# Substitutions in a minibinder against a ferredoxin subunit

The target was the non-heme iron oxygenase ferredoxin subunit from a Paracoccaceae bacterium.

Target sequence: MSNWVEVCAEGVIEPEELKGFRVDGGDYIVCRSSEGDYFGLAGLCTHEQVKLCEGMIFDNVLECPKHFGTFDIKTGEALTAPVYKDLKTYPIKVEGGKIYLGL

Starting minibinder sequence: GKKEIAKEVEKYVKKELVKAVQENEKLKFLSEELVEEMVKLLMEGESFKAYEIIKNEFAKRGIAFDISPSMVKFFKKMKKLRREIVEILSQ

Folding the sequences together gives this model.
Amino acid sequence: MSNWVEVCAEGVIEPEELKGFRVDGGDYIVCRSSEGDYFGLAGLCTHEQVKLCEGMIFDNVLECPKHFGTFDIKTGEALTAPVYKDLKTYPIKVEGGKIYLGL
Amino acid sequence: GKKEIAKEVEKYVKKELVKAVQENEKLKFLSEELVEEMVKLLMEGESFKAYEIIKNEFAKRGIAFDISPSMVKFFKKMKKLRREIVEILSQ
Repeated sequence: MSNWVEVCAEGVIEPEELKGFRVDGGDYIVCRSSEGDYFGLAGLCTHEQVKLCEGMIFDNVLECPKHFGTFDIKTGEALTAPVYKDLKTYPIKVEGGKIYLGL
Repeated sequence: GKKEIAKEVEKYVKKELVKAVQENEKLKFLSEELVEEMVKLLMEGESFKAYEIIKNEFAKRGIAFDISPSMVKFFKKMKKLRREIVEILSQ
């Protein structure tokens, strides 16, 4: 089901940070939790298709930079208005010092 | 004990946060009371709420809130302070 795409080296993304990746015309993000784990999510806000890689993470909550809707980085769950539709999640694996996104 | 250590950590965090606020041209208008509220929130693990204090103050003053390099630097410092709180108090 998933095609593994190498996105960056392990450690490039600091805890509570994220990085955006464009793959085959799709936008994705990889977030790192405060605990150090990696999570893959759709990279466009469900409200207005804004690039979430320009947003901020605090307490494992991602805030969209335009209208400040929020998502849980581990589950993609929409938490606050104006977002109400969850982000699709994608599997992550770390192998050989590199992070792979499963599309 | 831990209660005494927590008080010393809170003083350290306040000192560092006040310094970070004063060094940021966009944030030096923040009152001491608001900075102390942010410190309390960081001690409680409520970093998102501390971030919201800044957004709300910009909104109250009609100042456009943007994620500029200086604001990114400040928020990285704030998140680092939260990690230091956890590290010290878990010993």

All structures and binding outcomes described here were computed rather than measured.

## Round 1: K55F

K55F greatly reduced predicted binding, and the starting design remained the reference. K55, on binder helix 3, had formed a salt bridge with target E63. The variant could not be placed reliably, but replacing a counter-charge with a nonpolar ring probably left that carboxylate poorly compensated.

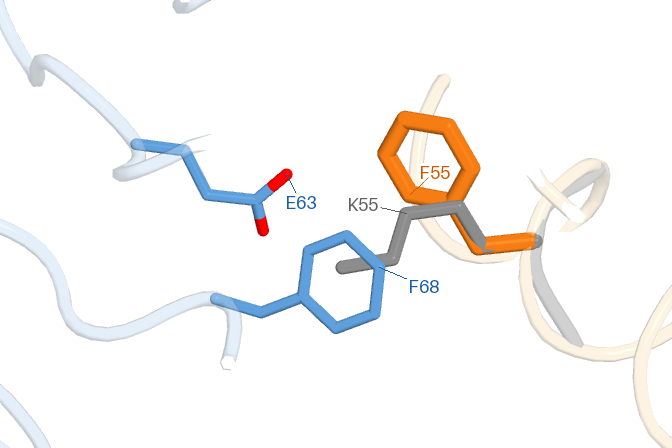
K55F laid onto the earlier pose near target E63 and F68, with the old side chain gray, the new one orange and target residues blue. The close-ups each come from a single predicted structure, whose polar contacts are dashed; the text goes by what most predictions agree on, which may be fewer bonds.

## Round 2: I67Y

With I67Y, predicted affinity increased, and the variant became the reference. In this binder loop, isoleucine had touched only target M56. Tyrosine lay against target G55, M56, P65 and F68 and hydrogen-bonded to E63. A broad ring with a polar tip seemed to suit this patch, outweighing the lost packing between binder K79 and target E16.

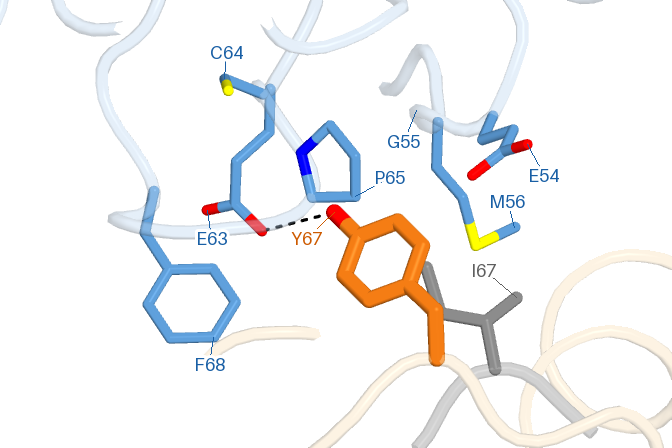
I67Y with target G55, M56, E63, P65 and F68.

## Round 3: F48R and Y67S

Together, F48R and Y67S underperformed in silico and were dropped. On helix 3, R48 kept the contact with target F58 and gained a salt bridge to E63, but binder positions 47 and 48 lost their backbone hydrogen bonds to target D59. Serine only grazed target E54 and M56, and binder E52 came close to the like-charged target E63. Losing the tyrosine's packing was a likely cost, although the pairing left that unresolved.

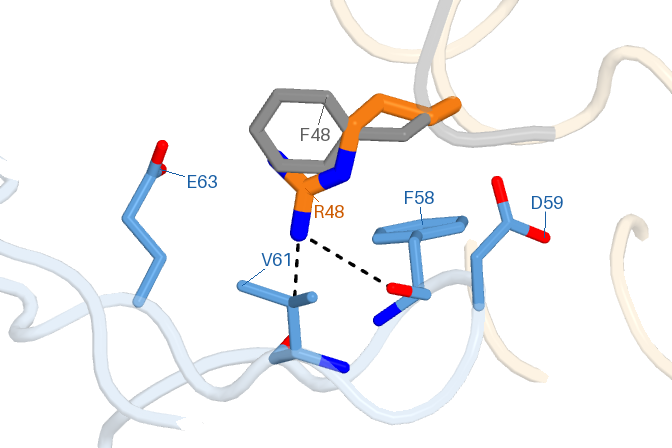
F48R with target F58, D59, V61 and E63.

## Round 4: Y51E and K76Q

The variant carrying Y51E and K76Q was predicted to bind far worse and was discarded. Y51, on helix 3, had rested against target F58 and E63 and hydrogen-bonded to the latter, while K76, on helix 4, had touched target E17. No dependable complex emerged. Trading a ring for a carboxylate beside E63 was plausibly damaging, but K76Q also removed a positive charge near an acidic surface.

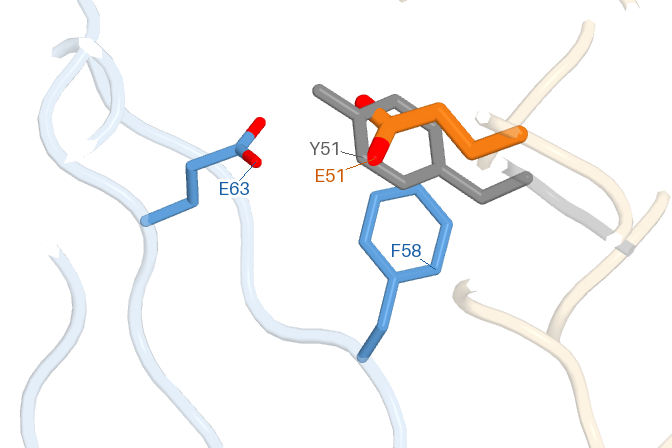
Y51E with target F58 and E63.

## Round 5: E46R and E87K

Predicted binding improved with E46R and E87K, and both entered the reference. Binder loop residue E46 had sat near the like-charged target D59, which arginine merely brushed. Position 87, on helix 4, made no lasting target contact before or after. The gain may have come from relieved repulsion, a more positive binder overall, or both.

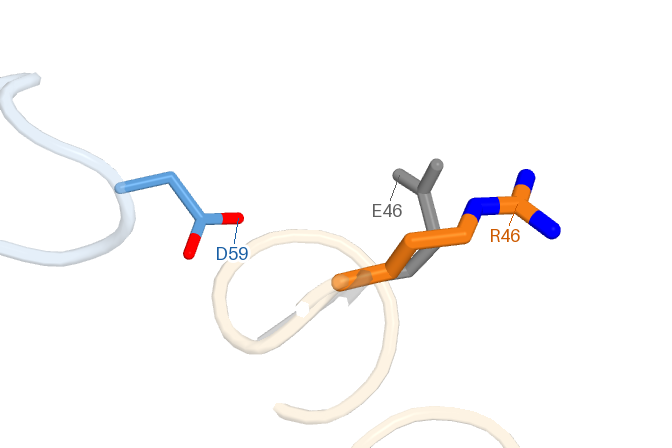
E46R beside target D59.

## Round 6: K55R

K55R left predicted binding essentially unchanged, so the reference kept lysine. Arginine preserved the salt bridge to target E63 and added packing against F68 without evident benefit. Alongside K55F, this suggested that positive charge mattered more here than extra surface.

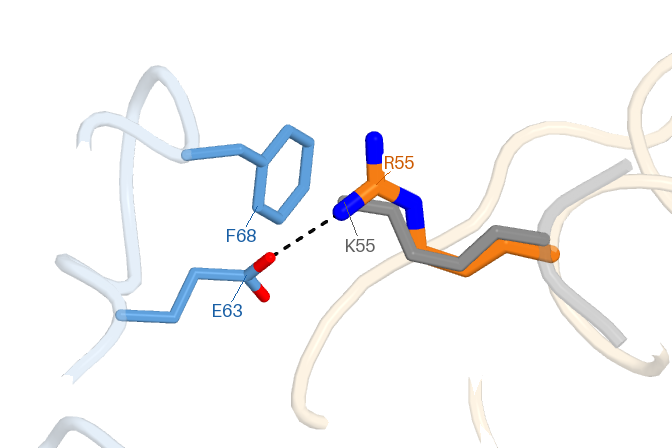
K55R with target E63 and F68.

## Round 7: S47N

S47N gave stronger predicted binding and was carried forward. Serine, on helix 3, had offered only a backbone hydrogen bond to target D59. Asparagine retained it, leaned against target F58 and hydrogen-bonded to E16. Its neutral amide apparently reached an acceptor that the shorter serine could not.

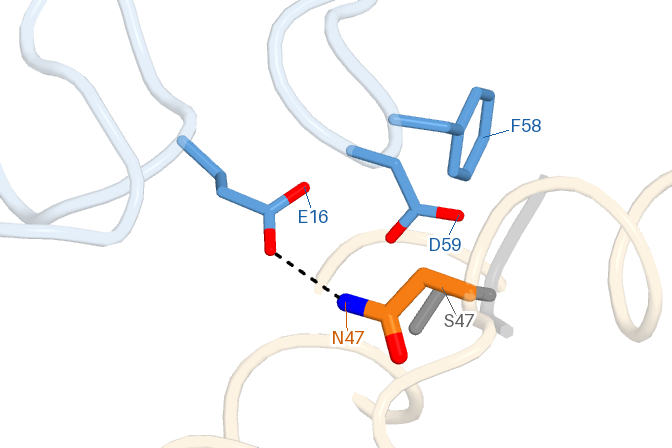
S47N with target E16, F58 and D59.

## Round 8: F75Y and R83H

Predicted affinity decreased sharply with F75Y and R83H, both on helix 4, and neither was kept. F75 had covered target M56 and F58. R83 had lain against target E14 and P15, hydrogen-bonded to the P15 backbone and formed a salt bridge with E17. The variant's placement was uncertain. A hydroxyl may have been costly in the nonpolar contact, and the shorter, mostly neutral histidine was probably a poor stand-in for arginine.

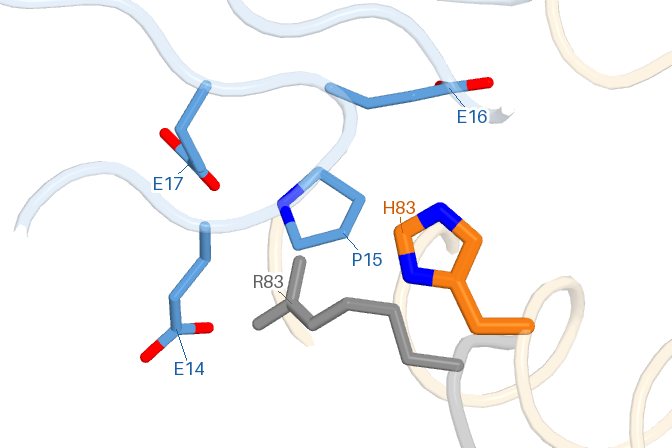
R83H with target E14, P15, E16 and E17.

## Round 9: G45R and N47E

Combining G45R with N47E made predicted binding much weaker, and the reference stood. Binder loop position 45 only skimmed target D59 with either residue. E47 kept the F58 packing and the backbone bond to D59, but lost the hydrogen bond to E16 and put a negative charge near both of those target acids. Binder K79 also lost its salt bridge to target E17. Repulsion at position 47 seemed the likelier cause, though it was not isolated.

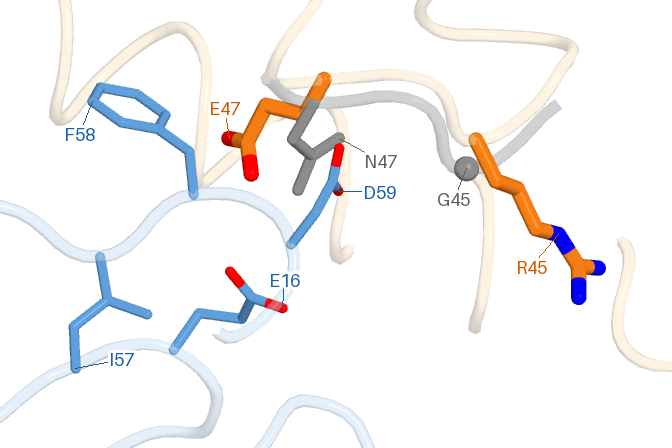
N47E and G45R with target E16, I57, F58 and D59.

## Round 10: F75L and K79F

F75L with K79F underperformed badly in silico and was set aside. K79, on helix 4, had hydrogen-bonded to the backbone of target E16 and I57, paired with E17 and rested on F58. The variant gave no trustworthy binding mode. Phenylalanine could supply none of those polar bonds, and leucine may have covered target M56 and F58 less fully than F75 had.

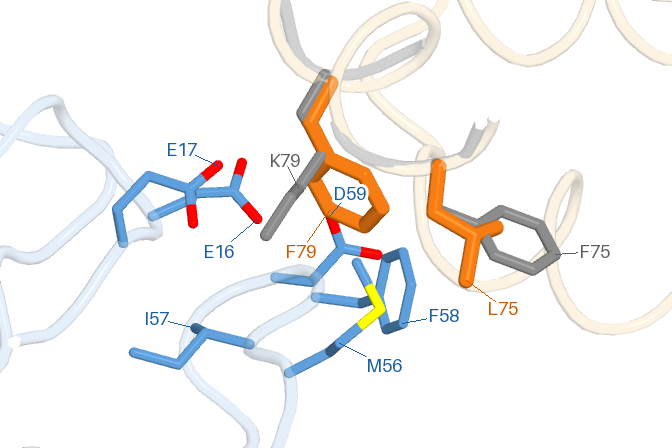
K79F and F75L laid onto the earlier pose near target E16, E17, M56, I57 and F58.

## Round 11: Y67W

Y67W reduced predicted binding, so tyrosine stayed. Tryptophan still touched target M56 and P65 and reached F58, but gave up G55, F68 and the hydrogen bond to E63. Binder F75 also lost contact with target M56. The site appeared to reward tyrosine's shape and hydroxyl more than aromatic bulk.

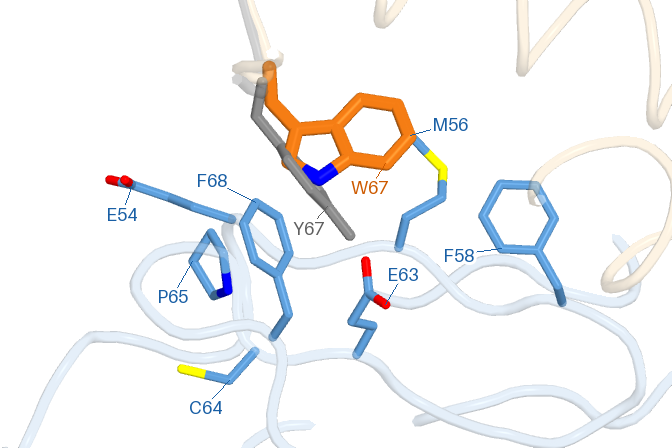
Y67W with target M56, F58, E63, P65 and F68.

## Round 12: F65M and K79D

With F65M and K79D, predicted binding was far weaker, and both were rejected. Binder loop residue F65 had sat against target F68, and the new contacts could not be assigned with confidence. Aspartate would have presented a negative charge to target E17 and to the backbone that K79 had bonded, a plausible penalty, although losing the ring at position 65 may have contributed.

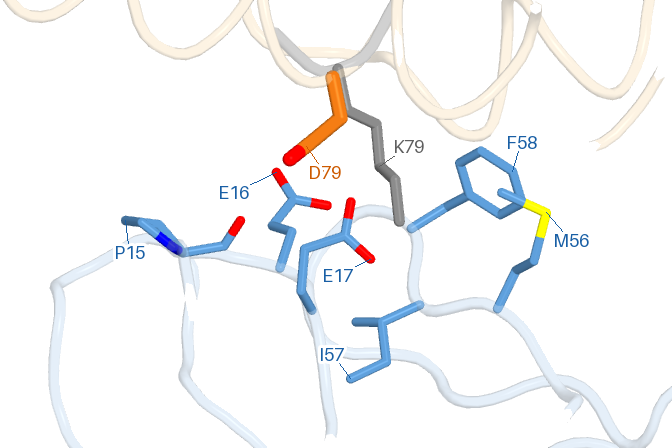
K79D laid onto the earlier pose near target E16, E17, I57 and F58.

## Round 13: F48R and K55R

The pair F48R and K55R outperformed the reference in silico and replaced it. R48 gave up target V61, kept the contacts with F58 and D59, and added a salt bridge to E63. R55 held its own bridge to E63 and reached target F68, while binder N47 lost its packing against F58.

Since K55R alone had made little difference earlier, the gain probably came from R48 or from the two arginines together. This also pointed to Y67S as the liability in round 3.

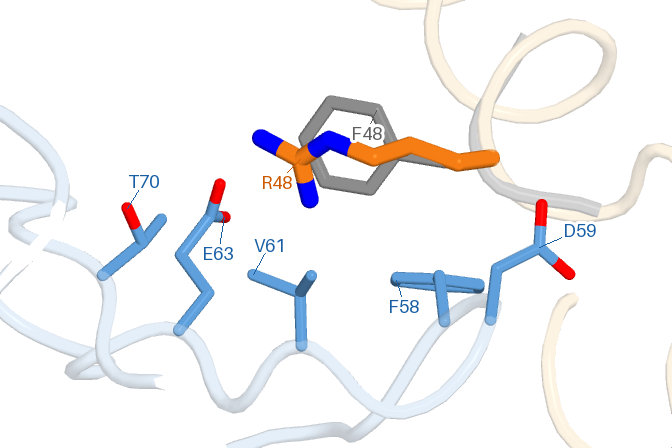
F48R with target F58, D59, V61, E63 and T70.

## Round 14: N47Q

The N47Q variant was predicted to bind worse and was not retained. Glutamine kept the backbone hydrogen bond to target D59 but lost the bond to E16. The extra methylene presumably moved the same amide out of position.

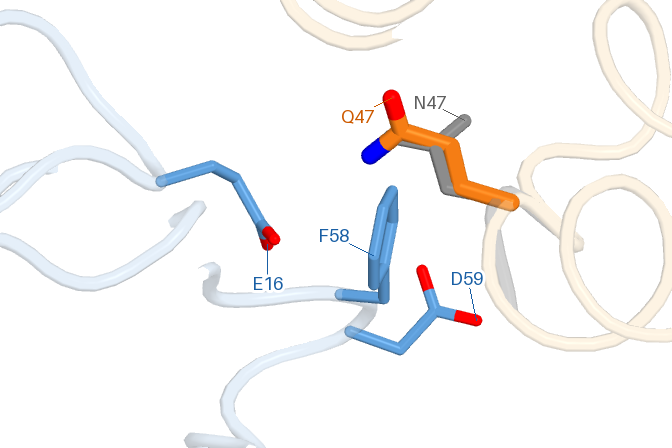
N47Q with target E16, F58 and D59.

## Round 15: R83E

R83E decreased predicted affinity, leaving the reference as it was. Arginine's contacts with target E14, P15 and E17 dwindled to a glancing touch on P15, as might be expected for a carboxylate facing an acidic stretch. A new salt bridge from binder K80 to target E14 evidently did not compensate.

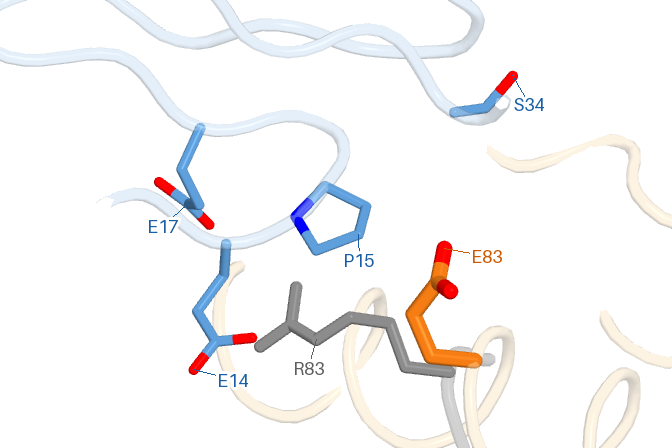
R83E with target E14, P15 and E17.

## Round 16: K79M

Predicted binding was about the same with K79M, and lysine was kept. Methionine lay against target E16 and F58 without the salt bridge or backbone hydrogen bonds, while binder N47 gained packing and a hydrogen bond with target D59. The charge at position 79 thus seemed dispensable. A long, flexible side chain may have been what phenylalanine and aspartate lacked, though neither was tried alone.

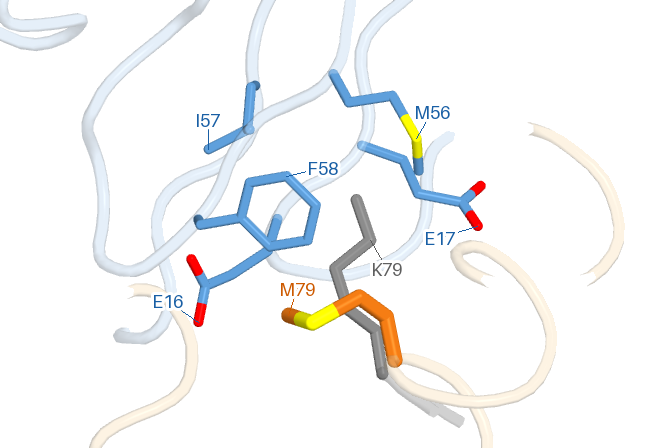
K79M with target E16, E17, M56, I57 and F58.

## Round 17: K49I and F65Y

K49I and F65Y together weakened predicted binding and were dropped. Position 49, on helix 3, remained at the fringe of target D59, and Y65 met target F68 as phenylalanine had. The contacts did not explain the loss.

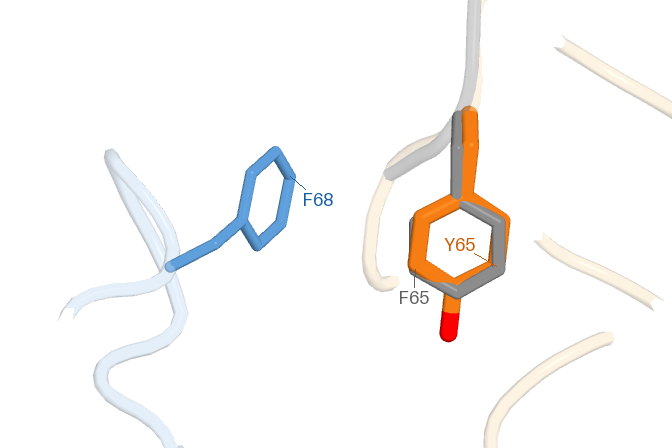
F65Y beside target F68.

## Round 18: R83H

On its own, R83H reduced predicted binding, and arginine stayed. Histidine kept the packing against target P15 but lost the backbone hydrogen bond, the E14 contact and the E17 salt bridge, probably for want of length and charge. Elsewhere, binder V72 and K76 picked up target M56 and E17, respectively, while binder Y67 lost target F68. The steeper fall in round 8, though from a different reference, suggested that F75Y had carried its own cost.

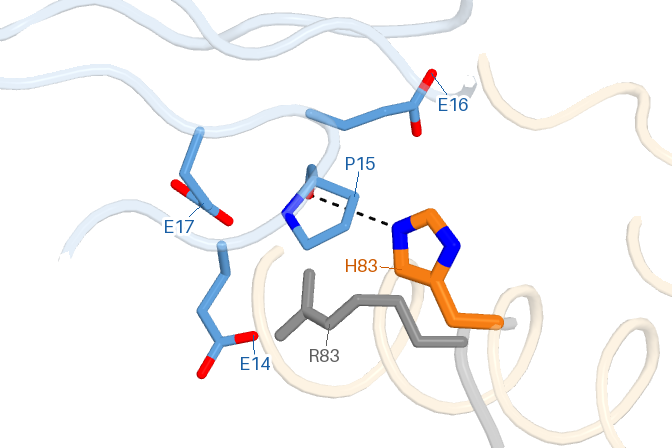
R83H with target E14, P15, E16 and E17.

## The design with E46R, S47N, F48R, K55R, I67Y and E87K

The best design was the reference from round 13. It was predicted to bind far better than the starting design, and its interface was modelled with confidence.

Final sequence: GKKEIAKEVEKYVKKELVKAVQENEKLKFLSEELVEEMVKLLMEGRNRKAYEIIRNEFAKRGIAFDYSPSMVKFFKKMKKLRREIVKILSQ

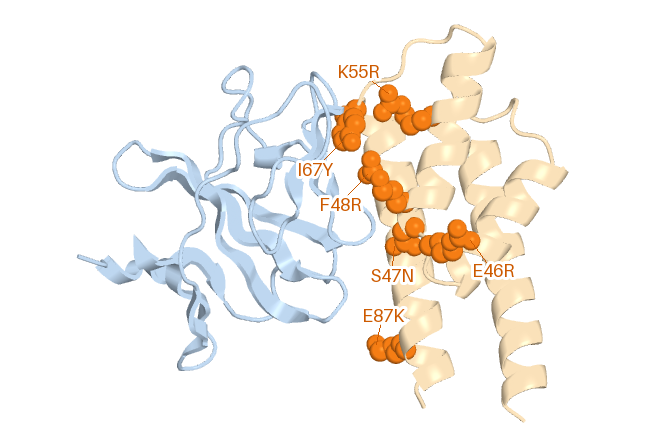
The final complex, with the target pale blue, the binder pale orange and side chains that differ from the start as orange spheres.

## What the predictions favored

The predictions favored a binder that covered target M56, F58 and F68 with nonpolar surface and met the surrounding acids with positive charges or hydrogen-bond donors. Binder Y51, F65, Y67, F75 and M78 supplied much of that cover. The clearest evidence was at position 67, where tyrosine outperformed both isoleucine and tryptophan in silico.

Target E63 was best served by binder R48 and a positive residue at 55, alongside hydrogen bonds from Y51 and Y67. Binder position 47 favored asparagine, which reached target E16, and position 83 favored arginine, which spanned target E14, P15 and E17. Position 79 accepted lysine or methionine.

The predictions argued against glutamine at 47, phenylalanine at 55, and glutamate or histidine at 83. Acids at 47, 51 or 79, serine at 67, phenylalanine at 79, and leucine or tyrosine at 75 also looked best avoided, though each was tested only alongside another substitution.